# A minibinder against a PemK/MazF family toxin

The starting design was a 65-residue helical minibinder that sat against a bacterial PemK/MazF family toxin from a type II toxin-antitoxin system.

Target sequence: MSYKRGDVILVRYPSSDLRTYKKRPALIVQSDDISTGVPQRIVALITSNLSRTGATRVPIQKDSDVGQQMGLLKDSVVVADNLATVVDREVDRKIGACPVMDRVDAALRRALGL

Starting binder: MSEKEKLIENFLREVREILKDPKGKKKAFELMKEFRKEYEKRFGGLEDDPLFYAARLKFIELLNS

Here is the predicted structure of the unmutated complex.
């Protein structure tokens, strides 16, 4: 299965006991037009920590039409200033797609000074 | 067919019917919300349930078809 910009994925990361892993949602923001030659992609992290706000944060309610399309289980925030590279083997599955990439794009431009 | 699969199939059937009306998207989102509540009540936590995630992805596919 190939992933595209705007897909919401679950990414595996090790638990604190190093015997299992936990999963967290992330939003693919890498351009579909780029071939880097490596099996990885740029994501914006999604958190359920709602205590901060700002121009680089896009809040999403889990029961809104947007949150349902994104596959979110908790009220969440797309954190455009928290970007990571995820290798393909760390991806657990696609859980949805973001229908408001225009809002994410605005947040990314603010985070990156573009 | 498991009880989870029966509930999912009934939900998706209802979504397909509602989406025959071009104005049905709002009702489909309400059905998804109610389906999630019923599913969680009957089967517990959603985070470790691949059938629930697959149902949601199918719902999204129907919305965009």
């Amino acid at each position: 299965m190939s992933y595209k910009r705007g897909d919401v994925i679950l990414v595996r990361y090790p638990s604190s006991d190093l015997r299992t892993y936990k999963k967290r949602p992330a939003l693919i923001v890498q351009s579909d037009d780029i071939s880097t030659g490596v099996p990885q992609r740029i994501v914006a992290l999604i958190t359920s920590n709602l205590s901060r706000t700002g121009a680089t944060r896009v809040p999403i309610q889990k029961d809104s039409d947007v949150g349902q399309q994104m596959g979110l289980l908790k009220d969440s925030v797309v954190v455009a200033d928290n970007l990571a590279t995820v290798v393909d083997r760390e991806v657990d599955r696609k859980i949805g797609a973001c229908p408001v990439m225009d809002r994410v794009d605005a947040a990314l431009r603010r985070a990156l000074g573009l | 067919m498991s009880e989870k699969e029966k509930l999912i199939e009934n939900f998706l059937r209802e979504v397909r019917e509602i989406l025959k009306d071009p104005k049905g998207k709002k009702k489909a989102f309400e059905l998804m919300k109610e389906f999630r509540k019923e599913y969680e009540k009957r089967f517990g936590g959603l985070e470790d349930d691949p059938l629930f995630y697959a149902a949601r992805l199918k719902f999204i596919e129907l919305l965009n078809s």

The structures and binding effects described here all came from computation rather than measurement, and they may be mistaken.

On the binder's second helix, F29 lay against target D65, Q68 and Q69 and made a backbone hydrogen bond to Q68. Binder M32 met target Q68, K33 met target D63, and R36 reached target K62 and L73. In the binder's next loop, L46 and E47 rested on target L73. On its third helix, Y53 covered target L10, R93 and I95, while L57 touched target K94 and I95. Binder R56 met target G71 and L72, and I60 met target Q69.

Each candidate was made from the best design so far, called the template, and compared with it.

## Around target Q69 and the L73 loop

The first candidate swapped R to L at position 36 and E to V at position 47, and predicted binding was weaker. Binder R36 had hydrogen-bonded to the backbone of target L73, and E47 had formed a salt bridge with target K74. Hydrocarbon side chains can do neither, although the candidate could not be placed reliably and neither swap could be blamed alone.

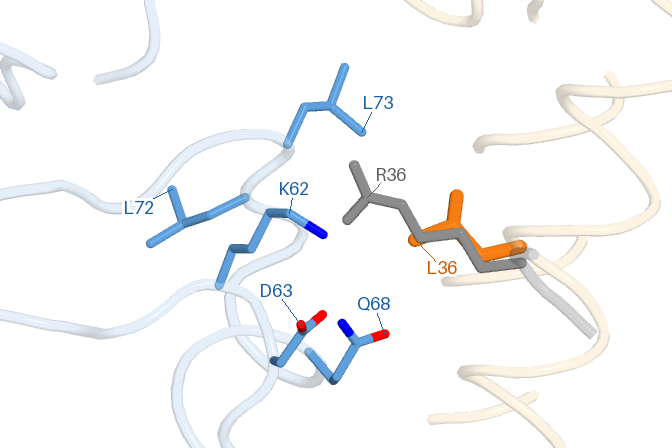
R to L at position 36, with the old side chain gray, the new one orange, and target residues including K62 and L73 blue. Each close-up shows one of several predicted models, with close polar atoms joined by dashes; the text counts only contacts that most of the models share.

Swapping L to H at position 63 made the modelled interface deteriorate sharply. Binder L63 had only grazed target Q69, and no dependable pose emerged with histidine. So slight a contact did not explain so large a loss.

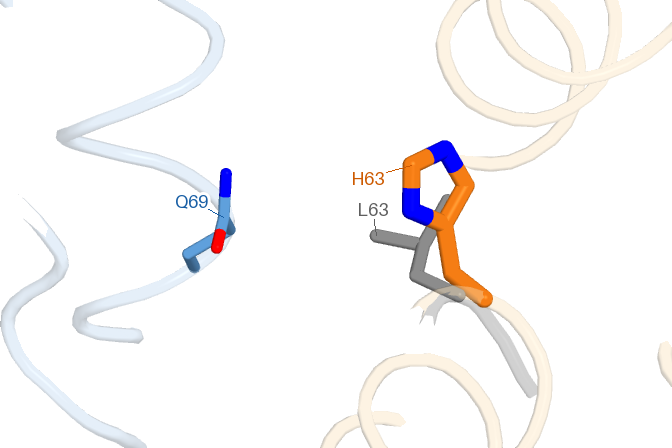
L to H at position 63, beside target Q69.

With N to E at position 10 and I to L at position 60, predicted binding weakened. Binder N10, on the first helix, had no steady target contact, whereas I60 had leaned on target Q69. The new placement was uncertain, and the two effects could not be separated.

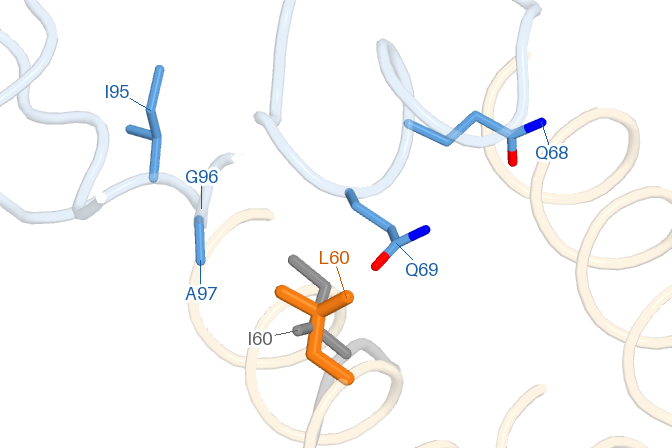
I to L at position 60, near target Q69, G96 and A97.

The next candidate combined V to A at position 15 with R to F at position 56, and its predicted binding was much weaker. Binder R56 had touched target G71 and hydrogen-bonded to the backbone of L72, a bond that a phenyl ring cannot make. V15 had no lasting target contact, but shrinking it may have loosened the binder's own packing. Without a trustworthy pose, both ideas remained inferences.

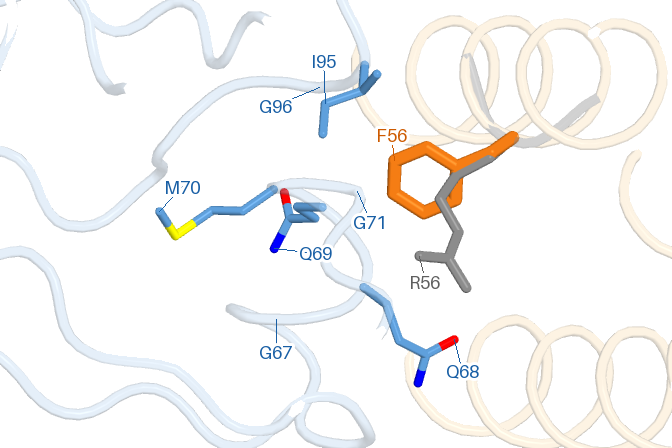
R to F at position 56, laid onto the template's pose near target Q68, G71 and I95.

A lone swap of R to Y at position 36 gave weaker predicted binding. Arginine had lain along target K62 and L73 and bonded to the latter's backbone, while tyrosine's contacts could not be established. Since leucine here had also accompanied a loss, the site probably suited a long, flexible hydrogen-bond donor.

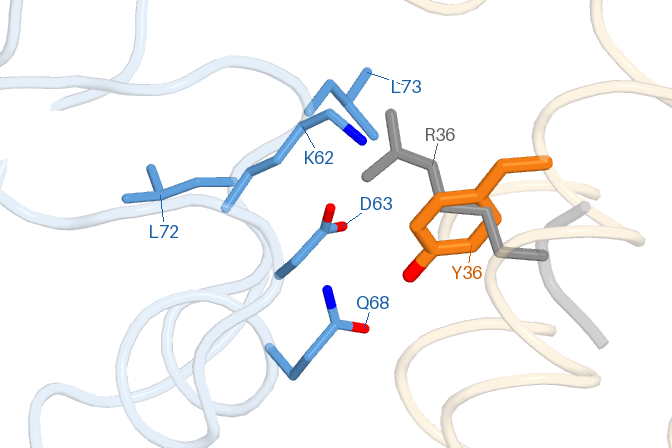
R to Y at position 36, with target K62, L72 and L73.

Changing R to Q at position 56 made predicted binding much stronger. Glutamine stayed against target G71 and hydrogen-bonded to its backbone instead of that of L72. Binder R36 shifted too, leaving target L73 to touch Q68 and bond to the backbone of K62, while binder F52 settled against L73. The shorter, neutral amide may have fitted this loop more easily while still satisfying a backbone group. This candidate became the template.

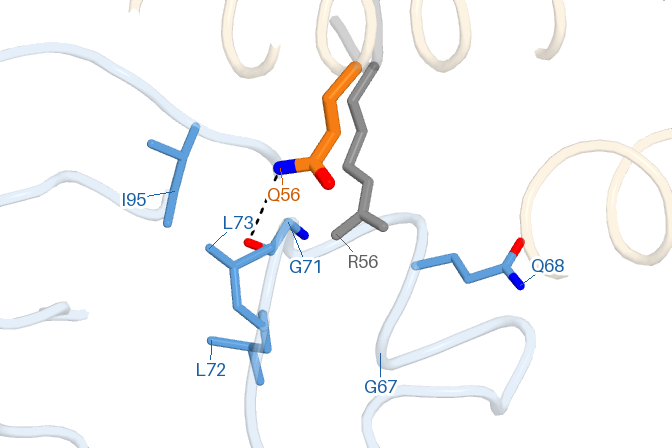
R to Q at position 56, with target G71, L72 and L73.

## The binder's loop and third helix

When L to R at position 46 was paired with F to L at position 59, the modelled interface deteriorated badly. Binder L46 had made a hydrophobic contact with target L73, and F59 had only brushed target Q68. Placing a charge against leucine was a plausible cost, but no clear pose emerged, and the lost ring could also have mattered.

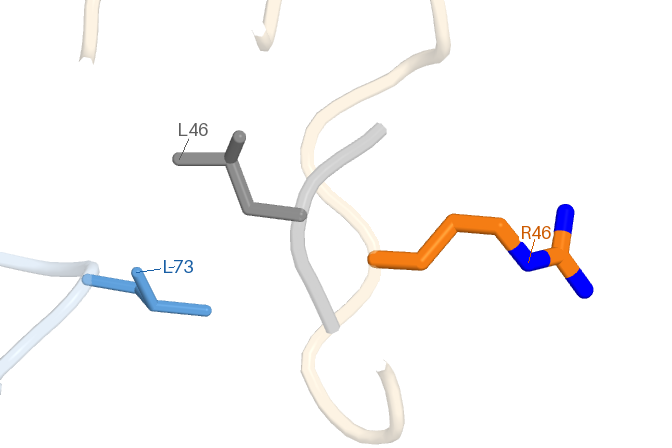
L to R at position 46, beside target L73.

On its own, I to L at position 60 left predicted binding about the same. Leucine kept target Q69 and also reached G96 and A97, while binder L63 came to rest on Q69. The extra contacts brought no clear benefit, and the template kept isoleucine.

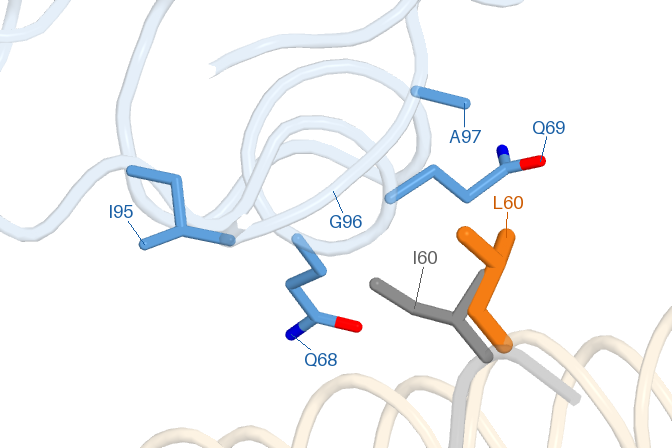
I to L at position 60, among target Q69, I95, G96 and A97.

Swaps of F to G at position 52 and Q to D at position 56 greatly weakened predicted binding. Binder F52 had covered target L73, and Q56 had bonded to the backbone of target G71; their replacements could not be located with confidence. Glycine offers no side chain and tends to destabilize helices, while aspartate cannot donate a hydrogen bond as glutamine does. Either could have been responsible.

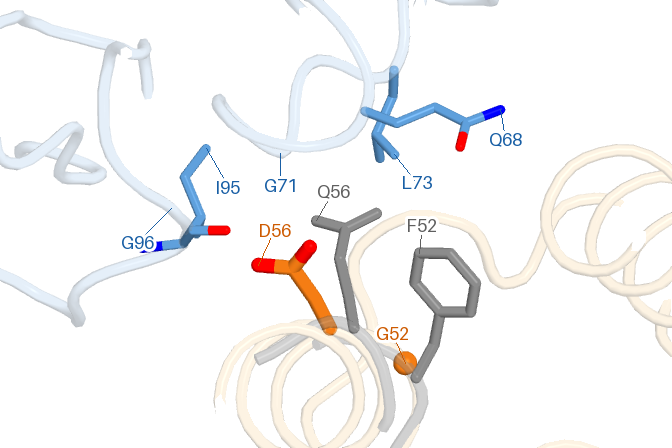
Q to D at position 56 and F to G at position 52, overlaid on the template's pose near target G71 and L73.

## The target's helix, its strands and the rim

A candidate carrying F to V at position 29 and Y to L at position 53 had a far poorer modelled interface. Binder F29 had spanned target D65, Q68 and Q69, and Y53 had spread over target L10, L73, R93 and I95. Smaller aliphatic residues probably could not cover these surfaces, though the candidate's placement was unresolved.

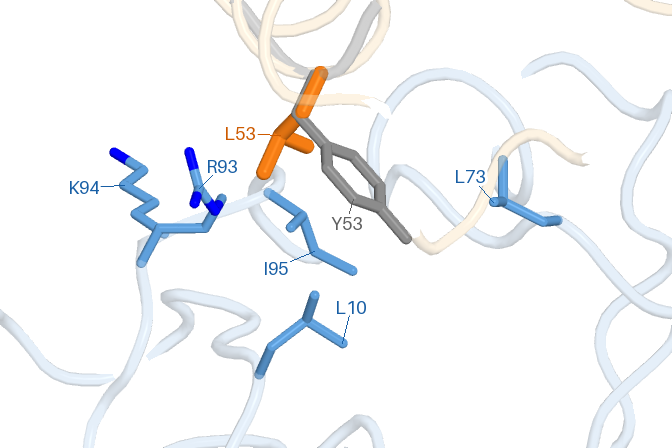
Y to L at position 53, set on the template's pose near target L10, R93 and I95.

Combining F to I at position 29 with R to S at position 36 left predicted binding much weaker. The swaps removed the ring lying on the target helix and the arginine that bonded to the backbones of target K62 and L72. Serine was presumably too short to bridge that gap, but there was no reliable pose to confirm it.

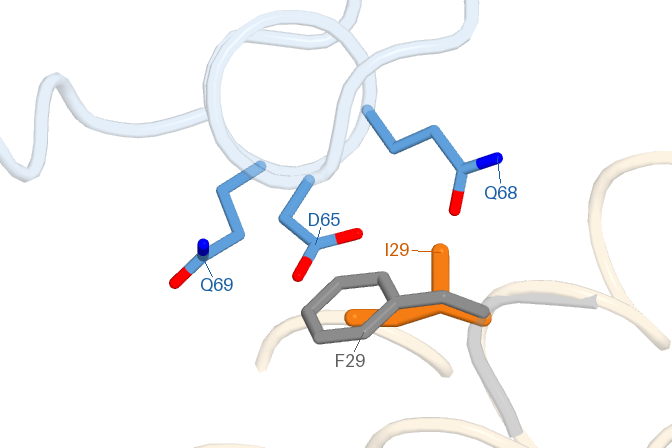
F to I at position 29, superimposed on the template's pose beside target D65, Q68 and Q69.

After a swap of G to E at position 45, the modelled interface deteriorated. Neither residue made steady target contact from this binder loop. Elsewhere, binder R36 lost target Q68, while binder I60 and L63 gained target G96 and Q69, respectively. These shifts offered no clear explanation; the loop may have needed glycine's backbone freedom.

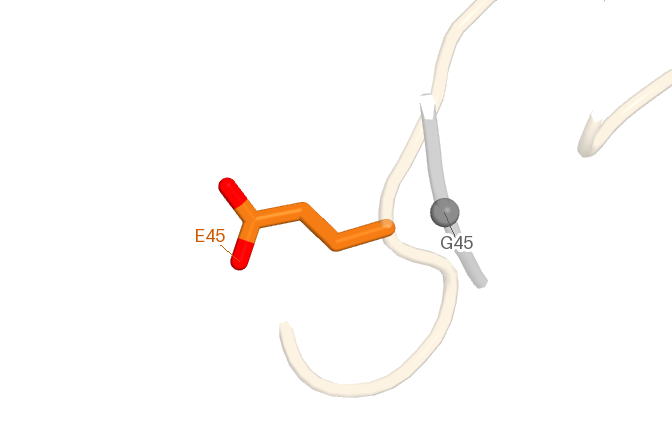
G to E at position 45, with no target residue close enough to draw.

## Around target Q68 and G96

Together, M to N at position 32 and I to L at position 60 strengthened predicted binding. Where methionine had simply rested against target Q68, asparagine hydrogen-bonded to it, and binder L60 touched target G96 as well as Q69. The gain came even though binder E47 lost target L73 and its salt bridge to K74, and binder Y53 also lost L73. Because leucine alone had made little difference on the same template, asparagine probably supplied the benefit, by itself or in concert with leucine. Both swaps were carried into the new template.

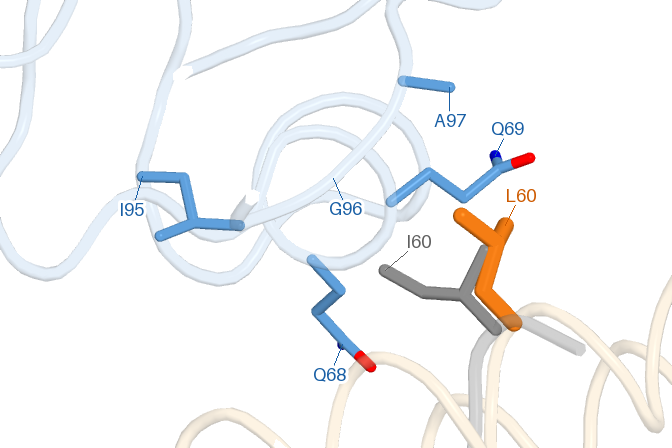
I to L at position 60, with target Q68, Q69 and G96.

The swaps F to W at position 29 and F to T at position 59 caused a steep drop in predicted binding. Tryptophan still lay against target Q68 and Q69, but lacked the D65 contact and the backbone hydrogen bond to Q68. Threonine lost the faint touch that binder F59 had made on Q68. The larger ring may have fitted poorly, or threonine may have unsettled the third helix.

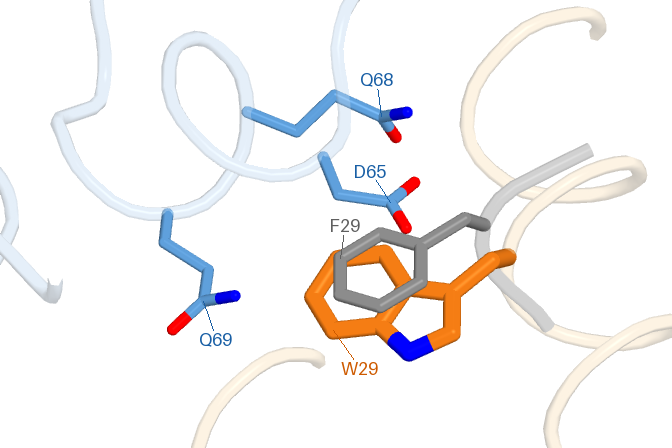
F to W at position 29, against target D65, Q68 and Q69.

With F to A at position 29 and K to H at position 33, the modelled interface deteriorated severely. Binder F29 had covered the target helix and K33 had met target D63, but the candidate found no convincing pose. Alanine likely left too little surface, and the shorter, mostly neutral histidine may have suited an acidic neighbour less well.

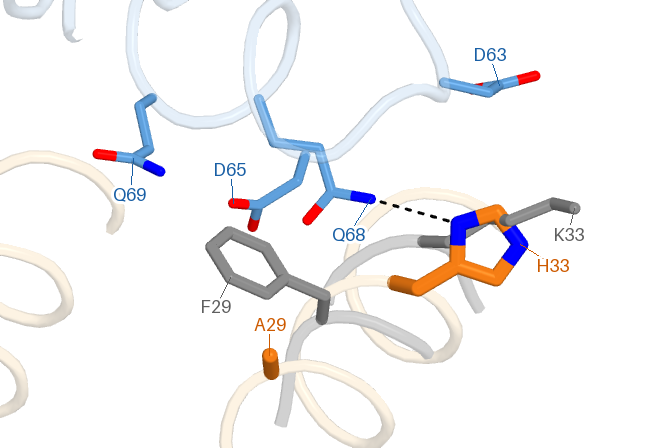
F to A at position 29 and K to H at position 33, with target D63, D65, Q68 and Q69.

Another candidate took N to D at position 32 and F to L at position 59, and predicted binding fell a long way. Binder N32 had hydrogen-bonded to target Q68, and aspartate replaced its donor group with a negative charge. The new contacts were uncertain, however, and every candidate that altered F59 had fared very poorly. That ring may have supported the binder's fold despite scarcely reaching Q68.

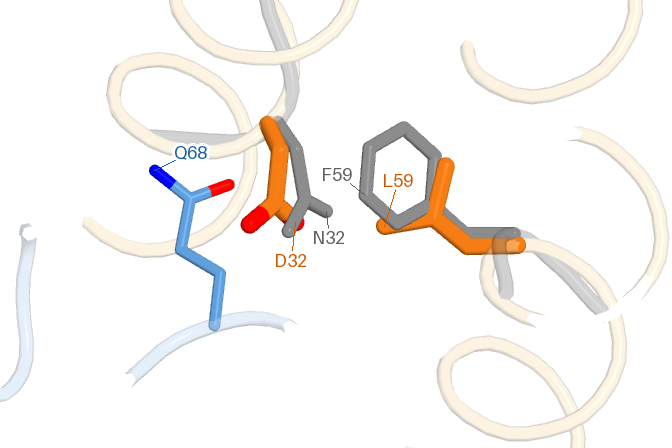
N to D at position 32 and F to L at position 59, laid onto the template's pose beside target Q68.

Swapping L to R at position 57 and L to Y at position 60 produced much weaker predicted binding. Binder L57 had nestled against target K94 and I95, and L60 against target Q69 and G96. No secure placement emerged, but arginine may have been repelled by K94, and tyrosine may have been too bulky beside G96.

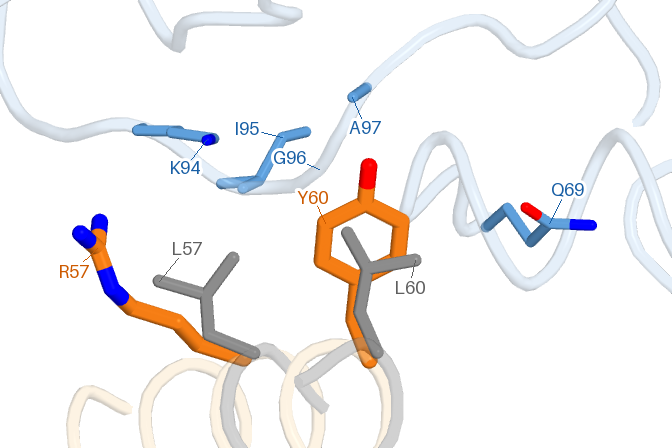
L to Y at position 60 and L to R at position 57, near target Q69, K94, I95 and G96.

## The whole interface

The best design carried R to Q at position 56, M to N at position 32 and I to L at position 60. Its interface was modelled with confidence, and its predicted binding was much stronger than that of the starting design.

Final binder: MSEKEKLIENFLREVREILKDPKGKKKAFELNKEFRKEYEKRFGGLEDDPLFYAAQLKFLELLNS

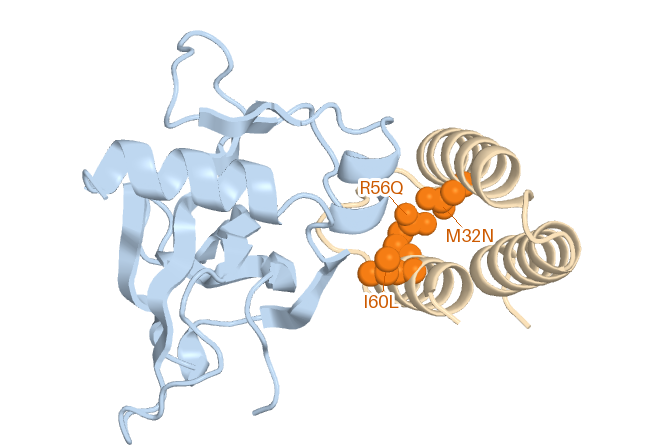
The final complex, with the target pale blue, the binder pale orange, and side chains that differ from the start as orange spheres.

Against the target helix, the predictions favored phenylalanine at binder position 29 and a small neutral amide at 32 to pair with target Q68. Along the target loops, they favored keeping lysine at 33 beside D63 and arginine at 36 to reach the backbones of K62 and L72. Glutamine at 56 gave the clearest gain from a single swap, although its G71 contact was not among the final model's main interactions.

Hydrophobic and aromatic side chains carried the rest: binder L46 and F52 on target L73, Y53 and L57 on the strand surface around target I95, and leucine or isoleucine at 60 beside target Q69.

The predictions disfavored tyrosine at binder position 36, glutamate at 45 and histidine at 63, the last two despite little or no target contact. Less certainly, because the swaps came in pairs, they argued against replacing the aromatic residues at 29, 52, 53 and 59, and against aspartate at 32 or 56, arginine at 46 or 57, and a bulky ring at 56 or 60.